Student: How does a binder hold on to a surface where hydrophobic patches lie among charged side chains, many of them acidic? The target is a glycolipid-binding protein from Actinomycetes, possibly just one domain, and the design is a 66-residue minibinder.

Target sequence: MAQDASYIWHGVETPSTERLRLTAADRIDVRSTVEVGDQRYDYAVELDSEWVFRALTIRTRDGRGLLLRRDTDGAWFADDEPRPDLAGAVDIDLSFSPFTNTLPIRRLNLPPRSSAEIVTAYVESPSLRVLPDPQRYTRLAPDTYLYESLDSDFTRRITVDPNGFVVDYPGLFRAGGGSALEG

Starting binder: GKEEELEEQIEELEEVIKASPEYKLLMGKLLRKKKSALARIKSGGEVSDEEMKTLSETFQDEIDAA

Structure prediction before any mutation:
């Protein structure tokens, strides 16, 4: 049965607004528009029903774009070129959106007080360059995760709603409204 | 060397962010990775040639796109 949801996020210290639409059926399809100052990113994400990443498209206001894919064998391709440096990554991470924090949260389904170290395919902006980025997620409480960068000293306690979508990412993002599942 | 290169790139990124606040969000992680690498060197640790190449290429791509 297909379900629809909508999410809004605002930047806390940066003039940013995201409007995202999600449809969950036999797979998950996401469409989103992000305005960050004078920059605009339109993106779409395809995930399987277990929140495993398949494909991302990004378009910018000035016509640049990115197509990023991960096939069923775990191989990554950026604009059709193989990316063996991303081997081991499962999730994407977008510099301009907290939506992608939900990917490891839902996929890993961490037990209480447990942790996982992961590598993401991190998308830098405005360049749209993709890099491996090592991170750790720890579930501190039913609605709270500790995010840790493993190659810098950045950490944050992220709060999420019952579906794993970010409510408060201190210093970076805050939810601007709730979502409604349509069934 | 690596230390001086990182210092120069950090200064340039900080100027970009000061001029356009949206880049604090967009380039913040790159800036933090460079600062962490610099701190490692200053404390007697190492930054591999591979990591340095990645950080410098990413920096150049961001500056070119900005």

Tutor: Covering nonpolar surface helps, but charges stripped of water need partners. The effects we discuss are computed, structures and outcomes alike, and experiments might disagree with them.

Student: With the starting binder as the parent sequence, what does Tyr23Leu/Leu25Tyr do?

Tutor: Predicted affinity decreases sharply. Leu23 loses the tyrosine's hydrogen bond to target Gln39 and most of its contact with Pro126. Tyr25 still meets target Thr14 and Phe173 and adds Leu172. Either the lost contacts or the added bulk could be responsible.

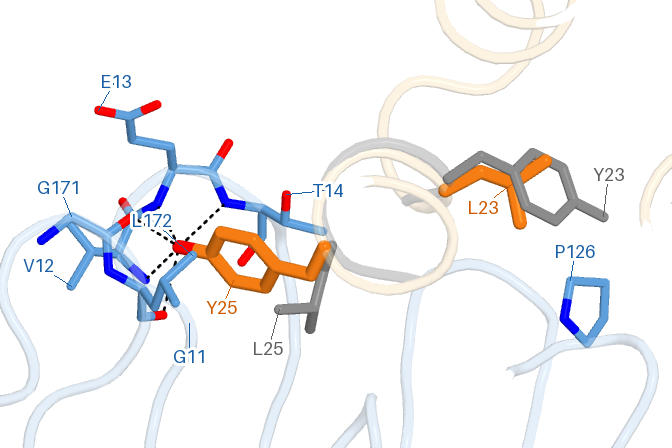
Tyr23Leu/Leu25Tyr is shown with old side chains in gray, new ones in orange and target residues, including Thr14, Pro126 and Leu172, in blue. Each close-up shows one of several predicted models, with close polar atoms joined by dashes; the description keeps to bonds found in a majority of the models.

Student: What about Glu22Gln/Leu26Ile/Ser36Ala?

Tutor: It ranks far lower. Gln22 replaces a repulsion from target Asp38 with a hydrogen bond, but both it and Ile26 lose target Val36. Ala36 gives up a hydrogen bond to the target's Asp151 backbone. Those losses may outweigh the gain.

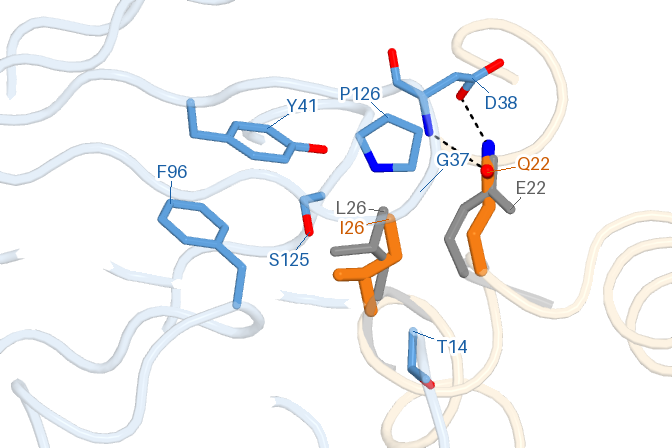
Glu22Gln and Leu26Ile appear with target Asp38, Phe96 and Ser125.

Student: And Glu22His/Leu26Ser?

Tutor: This step is expected to reduce affinity. His22 adds contact with target Pro15, but small, polar Ser26 leaves target Val36 and Phe96, and binder Tyr23 loses its bond to Gln39. Poorer hydrophobic packing is a plausible cause.

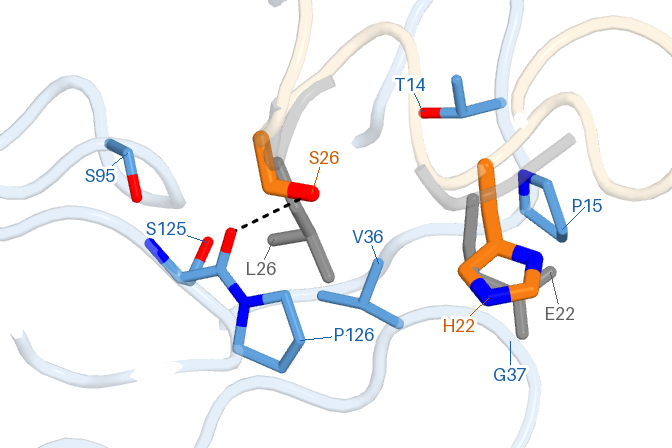
Glu22His/Leu26Ser is drawn with target Pro15, Val36 and Ser125.

Student: How does Arg32Val/Glu57Trp/Asp61Gln fare?

Tutor: It ranks about the same, so the parent sequence stays. Val32 only grazes target Phe154, and positions 57 and 61 lose their salt bridges to target Arg129. However, Trp57 lies against that arginine and binder Glu62 now pairs with it, perhaps compensating.

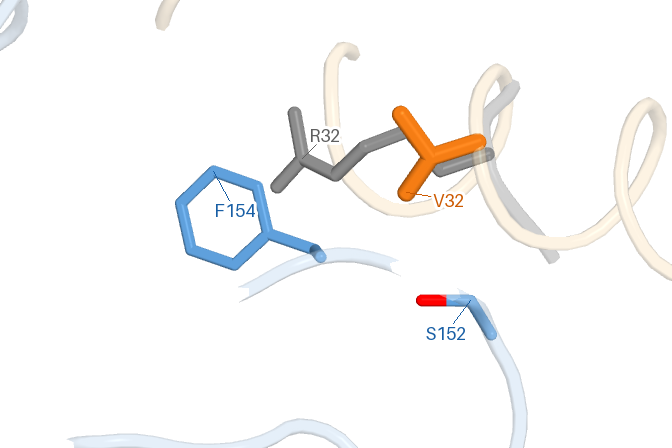
Arg32Val is shown beside target Ser152 and Phe154.

Student: What happens with Glu22Arg/Arg32Asn?

Tutor: By the model, it is much less likely to bind. The parent sequence uses these positions to touch target Val36, Gly37 and Phe154. The variant cannot be placed reliably, so there are no new contacts to explain the drop.

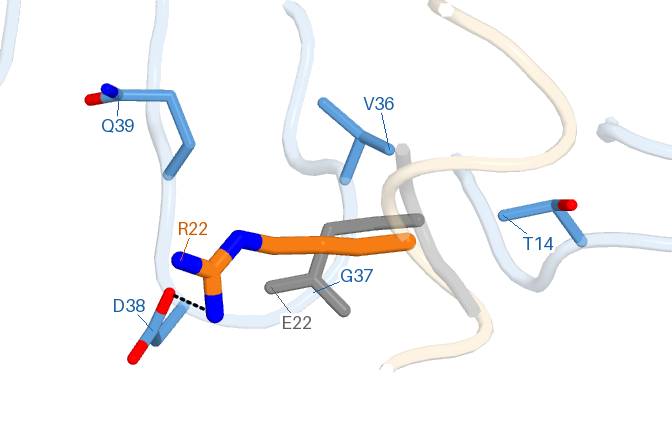
Glu22Arg appears with target Val36, Gly37 and Asp38.

Student: And Ser36His/Ala65His?

Tutor: Predicted affinity is essentially unchanged, and neither edit is kept. His36 preserves the hydrogen bond to the target's Asp151 backbone, while His65 keeps target Pro126 and trades Ser127 for Arg64. Both positions seem to have room for a ring.

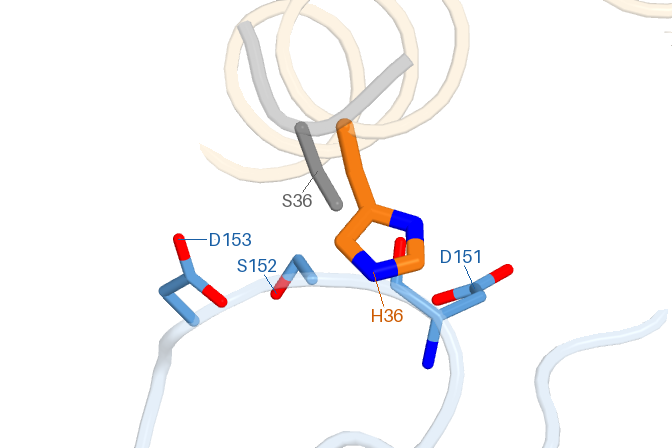
Ser36His is drawn beside target Asp151 and Ser152.

Student: What does Leu25Ser/Lys33Asn/Ala65Trp do?

Tutor: It ranks far lower, with no dependable bound structure. The edits remove a leucine that meets target Thr14 and Phe173 and a lysine paired with Asp133 and Asp151, while adding bulk where alanine touches Pro126. Any of these could contribute.

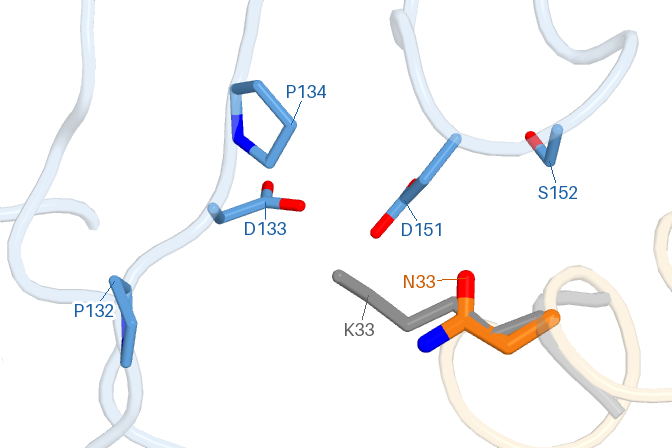
Lys33Asn is shown with target Asp133 and Asp151.

Student: How about Lys24Arg/Glu62Arg?

Tutor: That is expected to reduce affinity greatly. Arg24, though still positive, loses the salt bridge to target Glu13. Arg62 bonds to the target's Ser125 backbone but gives up hydrogen bonds to the side chain and backbone of Ser127. Geometry apparently matters alongside charge.

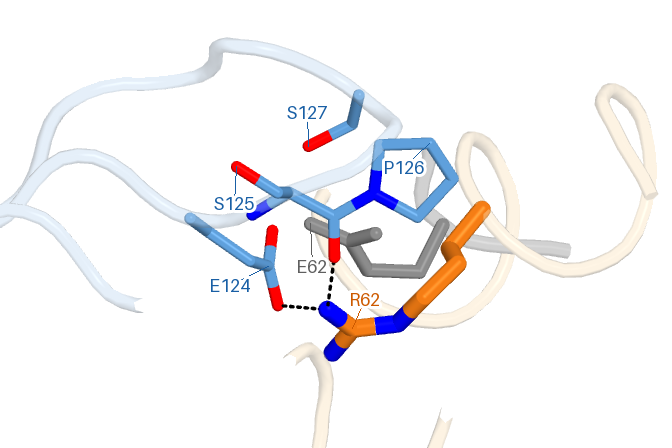
Glu62Arg appears with target Glu124, Ser125 and Ser127.

Student: And Lys33Val/Thr54Lys/Glu57Tyr?

Tutor: Predicted affinity decreases steeply. Valine cannot replace lysine's salt bridges to target Asp133 and Asp151, nor tyrosine the glutamate's to Arg129, while the original Thr54 only brushes target Leu131. Lost charge pairing is a tentative explanation, since the variant's placement is uncertain.

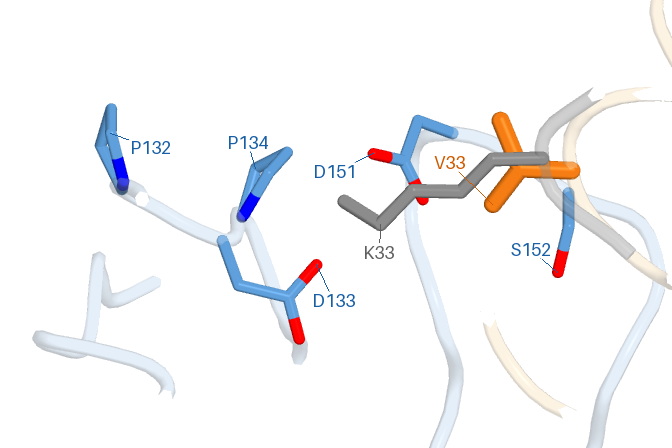
Lys33Val is drawn with target Asp133 and Asp151.

Student: What of Lys33Val/Glu57Gly/Glu62Lys?

Tutor: It ranks much lower. Lys62 turns a repulsion from target Glu124 into a salt bridge, but loses the hydrogen bonds to Ser127. Val33 and Gly57 also forfeit salt bridges, and the new pairing seems insufficient to cover these losses.

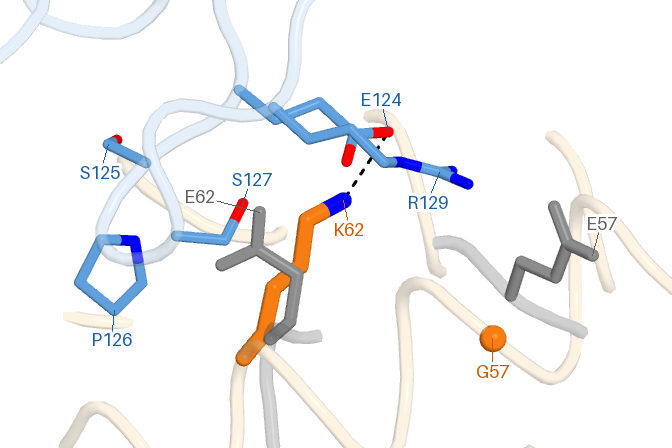
Glu57Gly and Glu62Lys are shown with target Glu124, Ser127 and Arg129.

Student: How does Lys24His/Asp61Tyr compare?

Tutor: Binding is far less likely, by the model. Salt bridges to target Glu13 and Arg129 both disappear. An earlier step tolerates losing Asp61, which casts suspicion on Lys24His, although that step has compensating contacts and tyrosine may bring its own cost.

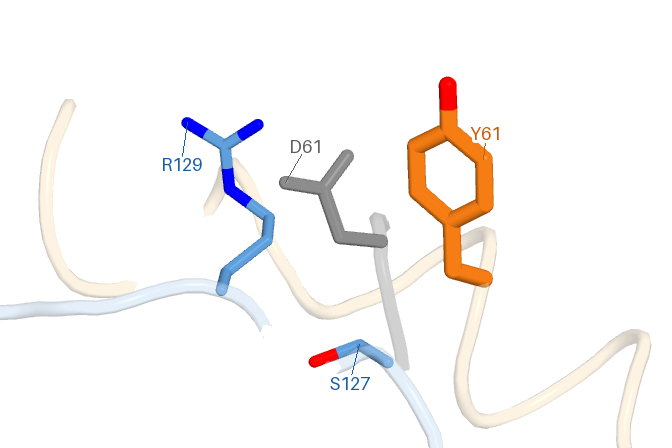
Asp61Tyr appears beside target Ser127 and Arg129.

Student: And Lys29Asn/Asp61Gln/Glu62Tyr?

Tutor: Predicted affinity decreases greatly. Lys29 pairs with target Asp93 and Asp133 and hydrogen-bonds to Tyr147, whereas the shorter, neutral Asn29 reaches only target Tyr122. Gln61 and Tyr62 lose the bonds to target Arg129 and Ser127, so the cost may be shared.

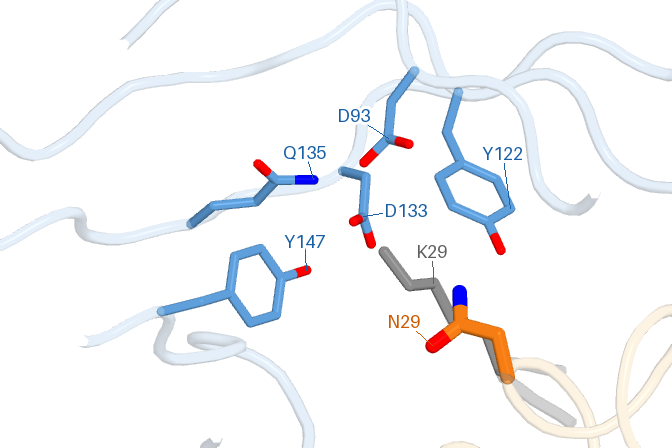
Lys29Asn is drawn among target Asp93, Tyr122, Asp133 and Tyr147.

Student: What does Glu12Thr/Glu62Asp do?

Tutor: It is expected to enhance affinity greatly, and becomes the parent sequence. Asp62 keeps the hydrogen bonds to target Ser127 and now rests against Glu124 and Pro126. The shorter acid may fit that loop better, though it remains near Glu124's negative charge. Position 12 has no lasting target contact before or after, but the edits come together, so neither earns sole credit.

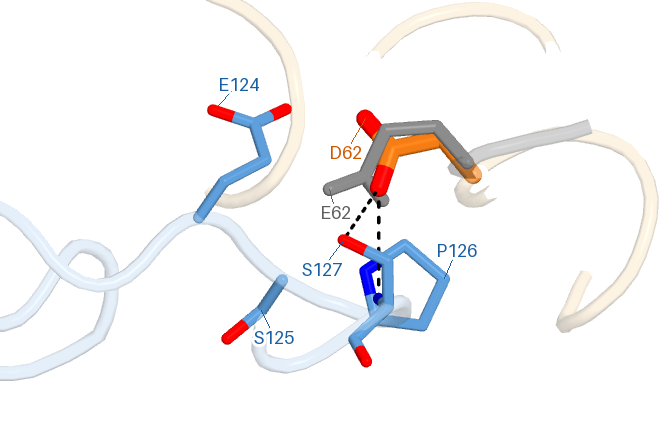
Glu62Asp is shown with target Glu124, Pro126 and Ser127.

Student: On that background, what about Tyr23Thr/Leu26Trp/Ala66Asp?

Tutor: It ranks far lower, and its binding arrangement is unresolved. Tryptophan may be too large where Leu26 meets target Val36 and Ser125, and threonine too short to reach Gln39. Asp66 adds charge where alanine scarcely touches target Pro126.

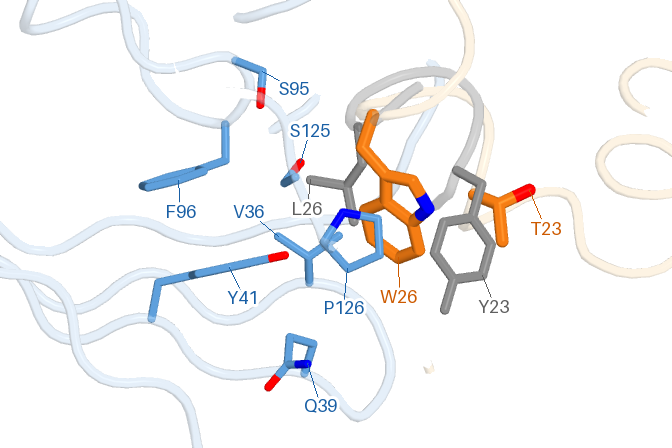
Tyr23Thr and Leu26Trp appear with target Val36, Gln39 and Ser125.

Student: And Glu22Gln/Lys34Leu/Ser36Ala?

Tutor: Predicted affinity increases, and all three edits are carried forward. Gln22 hydrogen-bonds to target Asp38 while retaining Val36 and Gly37. Ala36 keeps target Ser152 but loses the bond to Asp151, and position 34 stays clear of the target. Glu22Gln and Ser36Ala also appear in the unfavorable step with Leu26Ile, suggesting that isoleucine is the problem there, though the backgrounds differ.

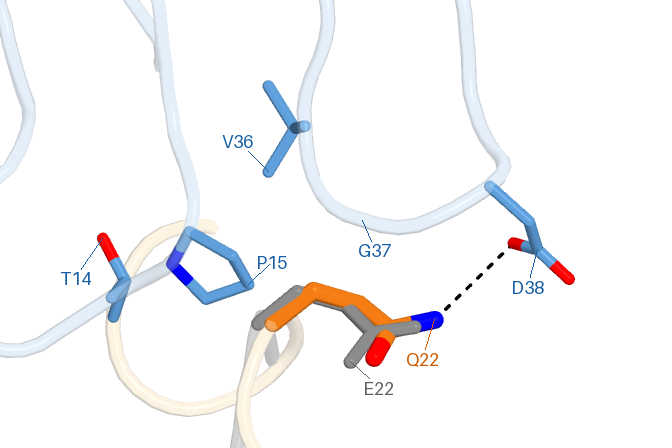
Glu22Gln is drawn beside target Val36, Gly37 and Asp38.

Student: What happens with Leu25Lys/Lys29Ala/Asp62Ser?

Tutor: The model finds it much less likely to bind. Ala29 abandons target Asp93, Asp133 and Tyr147. Lys25 bonds to the target's Ser95 backbone but puts a charge against nonpolar Leu172 and Phe173. Ser62 bonds to target Glu124 instead of Ser127. Each could be costly.

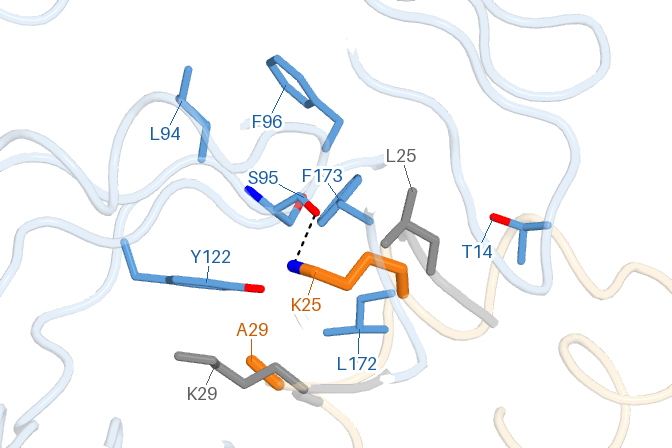
Leu25Lys and Lys29Ala are shown with target Ser95, Tyr122 and Phe173.

Student: And Lys18Glu/Ala39Ser/Lys42Glu?

Tutor: It ranks about level with the parent sequence, which is retained. None of these positions steadily touches the target before or after, which probably explains why even charge reversals matter little.

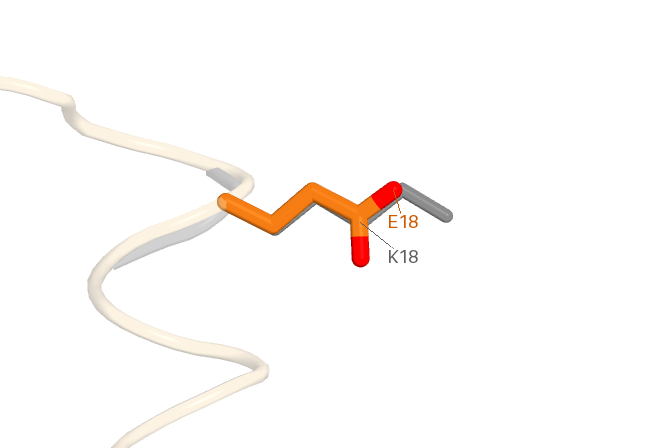
Lys18Glu appears with no target residue near enough to draw.

Student: Which design is best overall?

Tutor: The one carrying Glu12Thr/Glu22Gln/Lys34Leu/Ser36Ala/Glu62Asp. It ranks far higher than the start, and its interface is predicted with confidence.

Final binder: GKEEELEEQIETLEEVIKASPQYKLLMGKLLRKLKAALARIKSGGEVSDEEMKTLSETFQDDIDAA

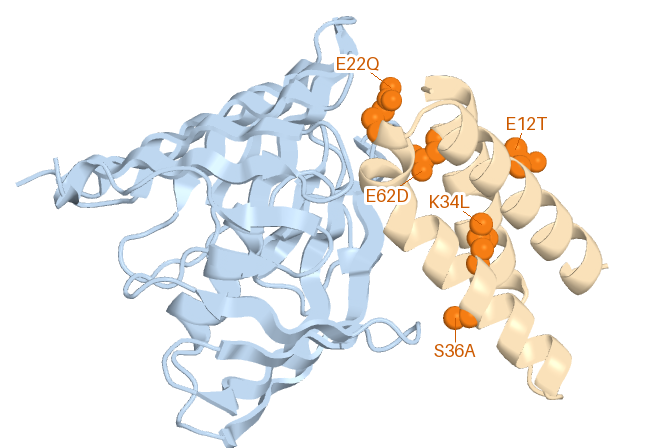
The whole final complex has the target in pale blue, the binder in pale orange and side chains that differ from the start as orange spheres.

Student: So what does this target want from a binder?

Tutor: Because the edits come in groups, individual preferences are inferences. On the binder's second helix, the predictions favor lysines at 24, 29 and 33, facing target Glu13 and the Asp93, Asp133 and Asp151 cluster. They favor Leu25 against target Phe173, Leu26 against Val36, Tyr23 against Pro126, and a neutral hydrogen-bonding side chain at 22 beside Asp38.

On the third helix, they favor a short acid at 62 bonding to target Ser127, with Glu57, Thr58 and Asp61 around target Arg129, although 57 and 61 show some flexibility. Positions 36 and 65 also accept alternatives. The predictions argue against replacing the interface lysines, changing the shape or polarity of Leu25 and Leu26, or giving up the bonds to target Ser127 for a positive charge near Glu124.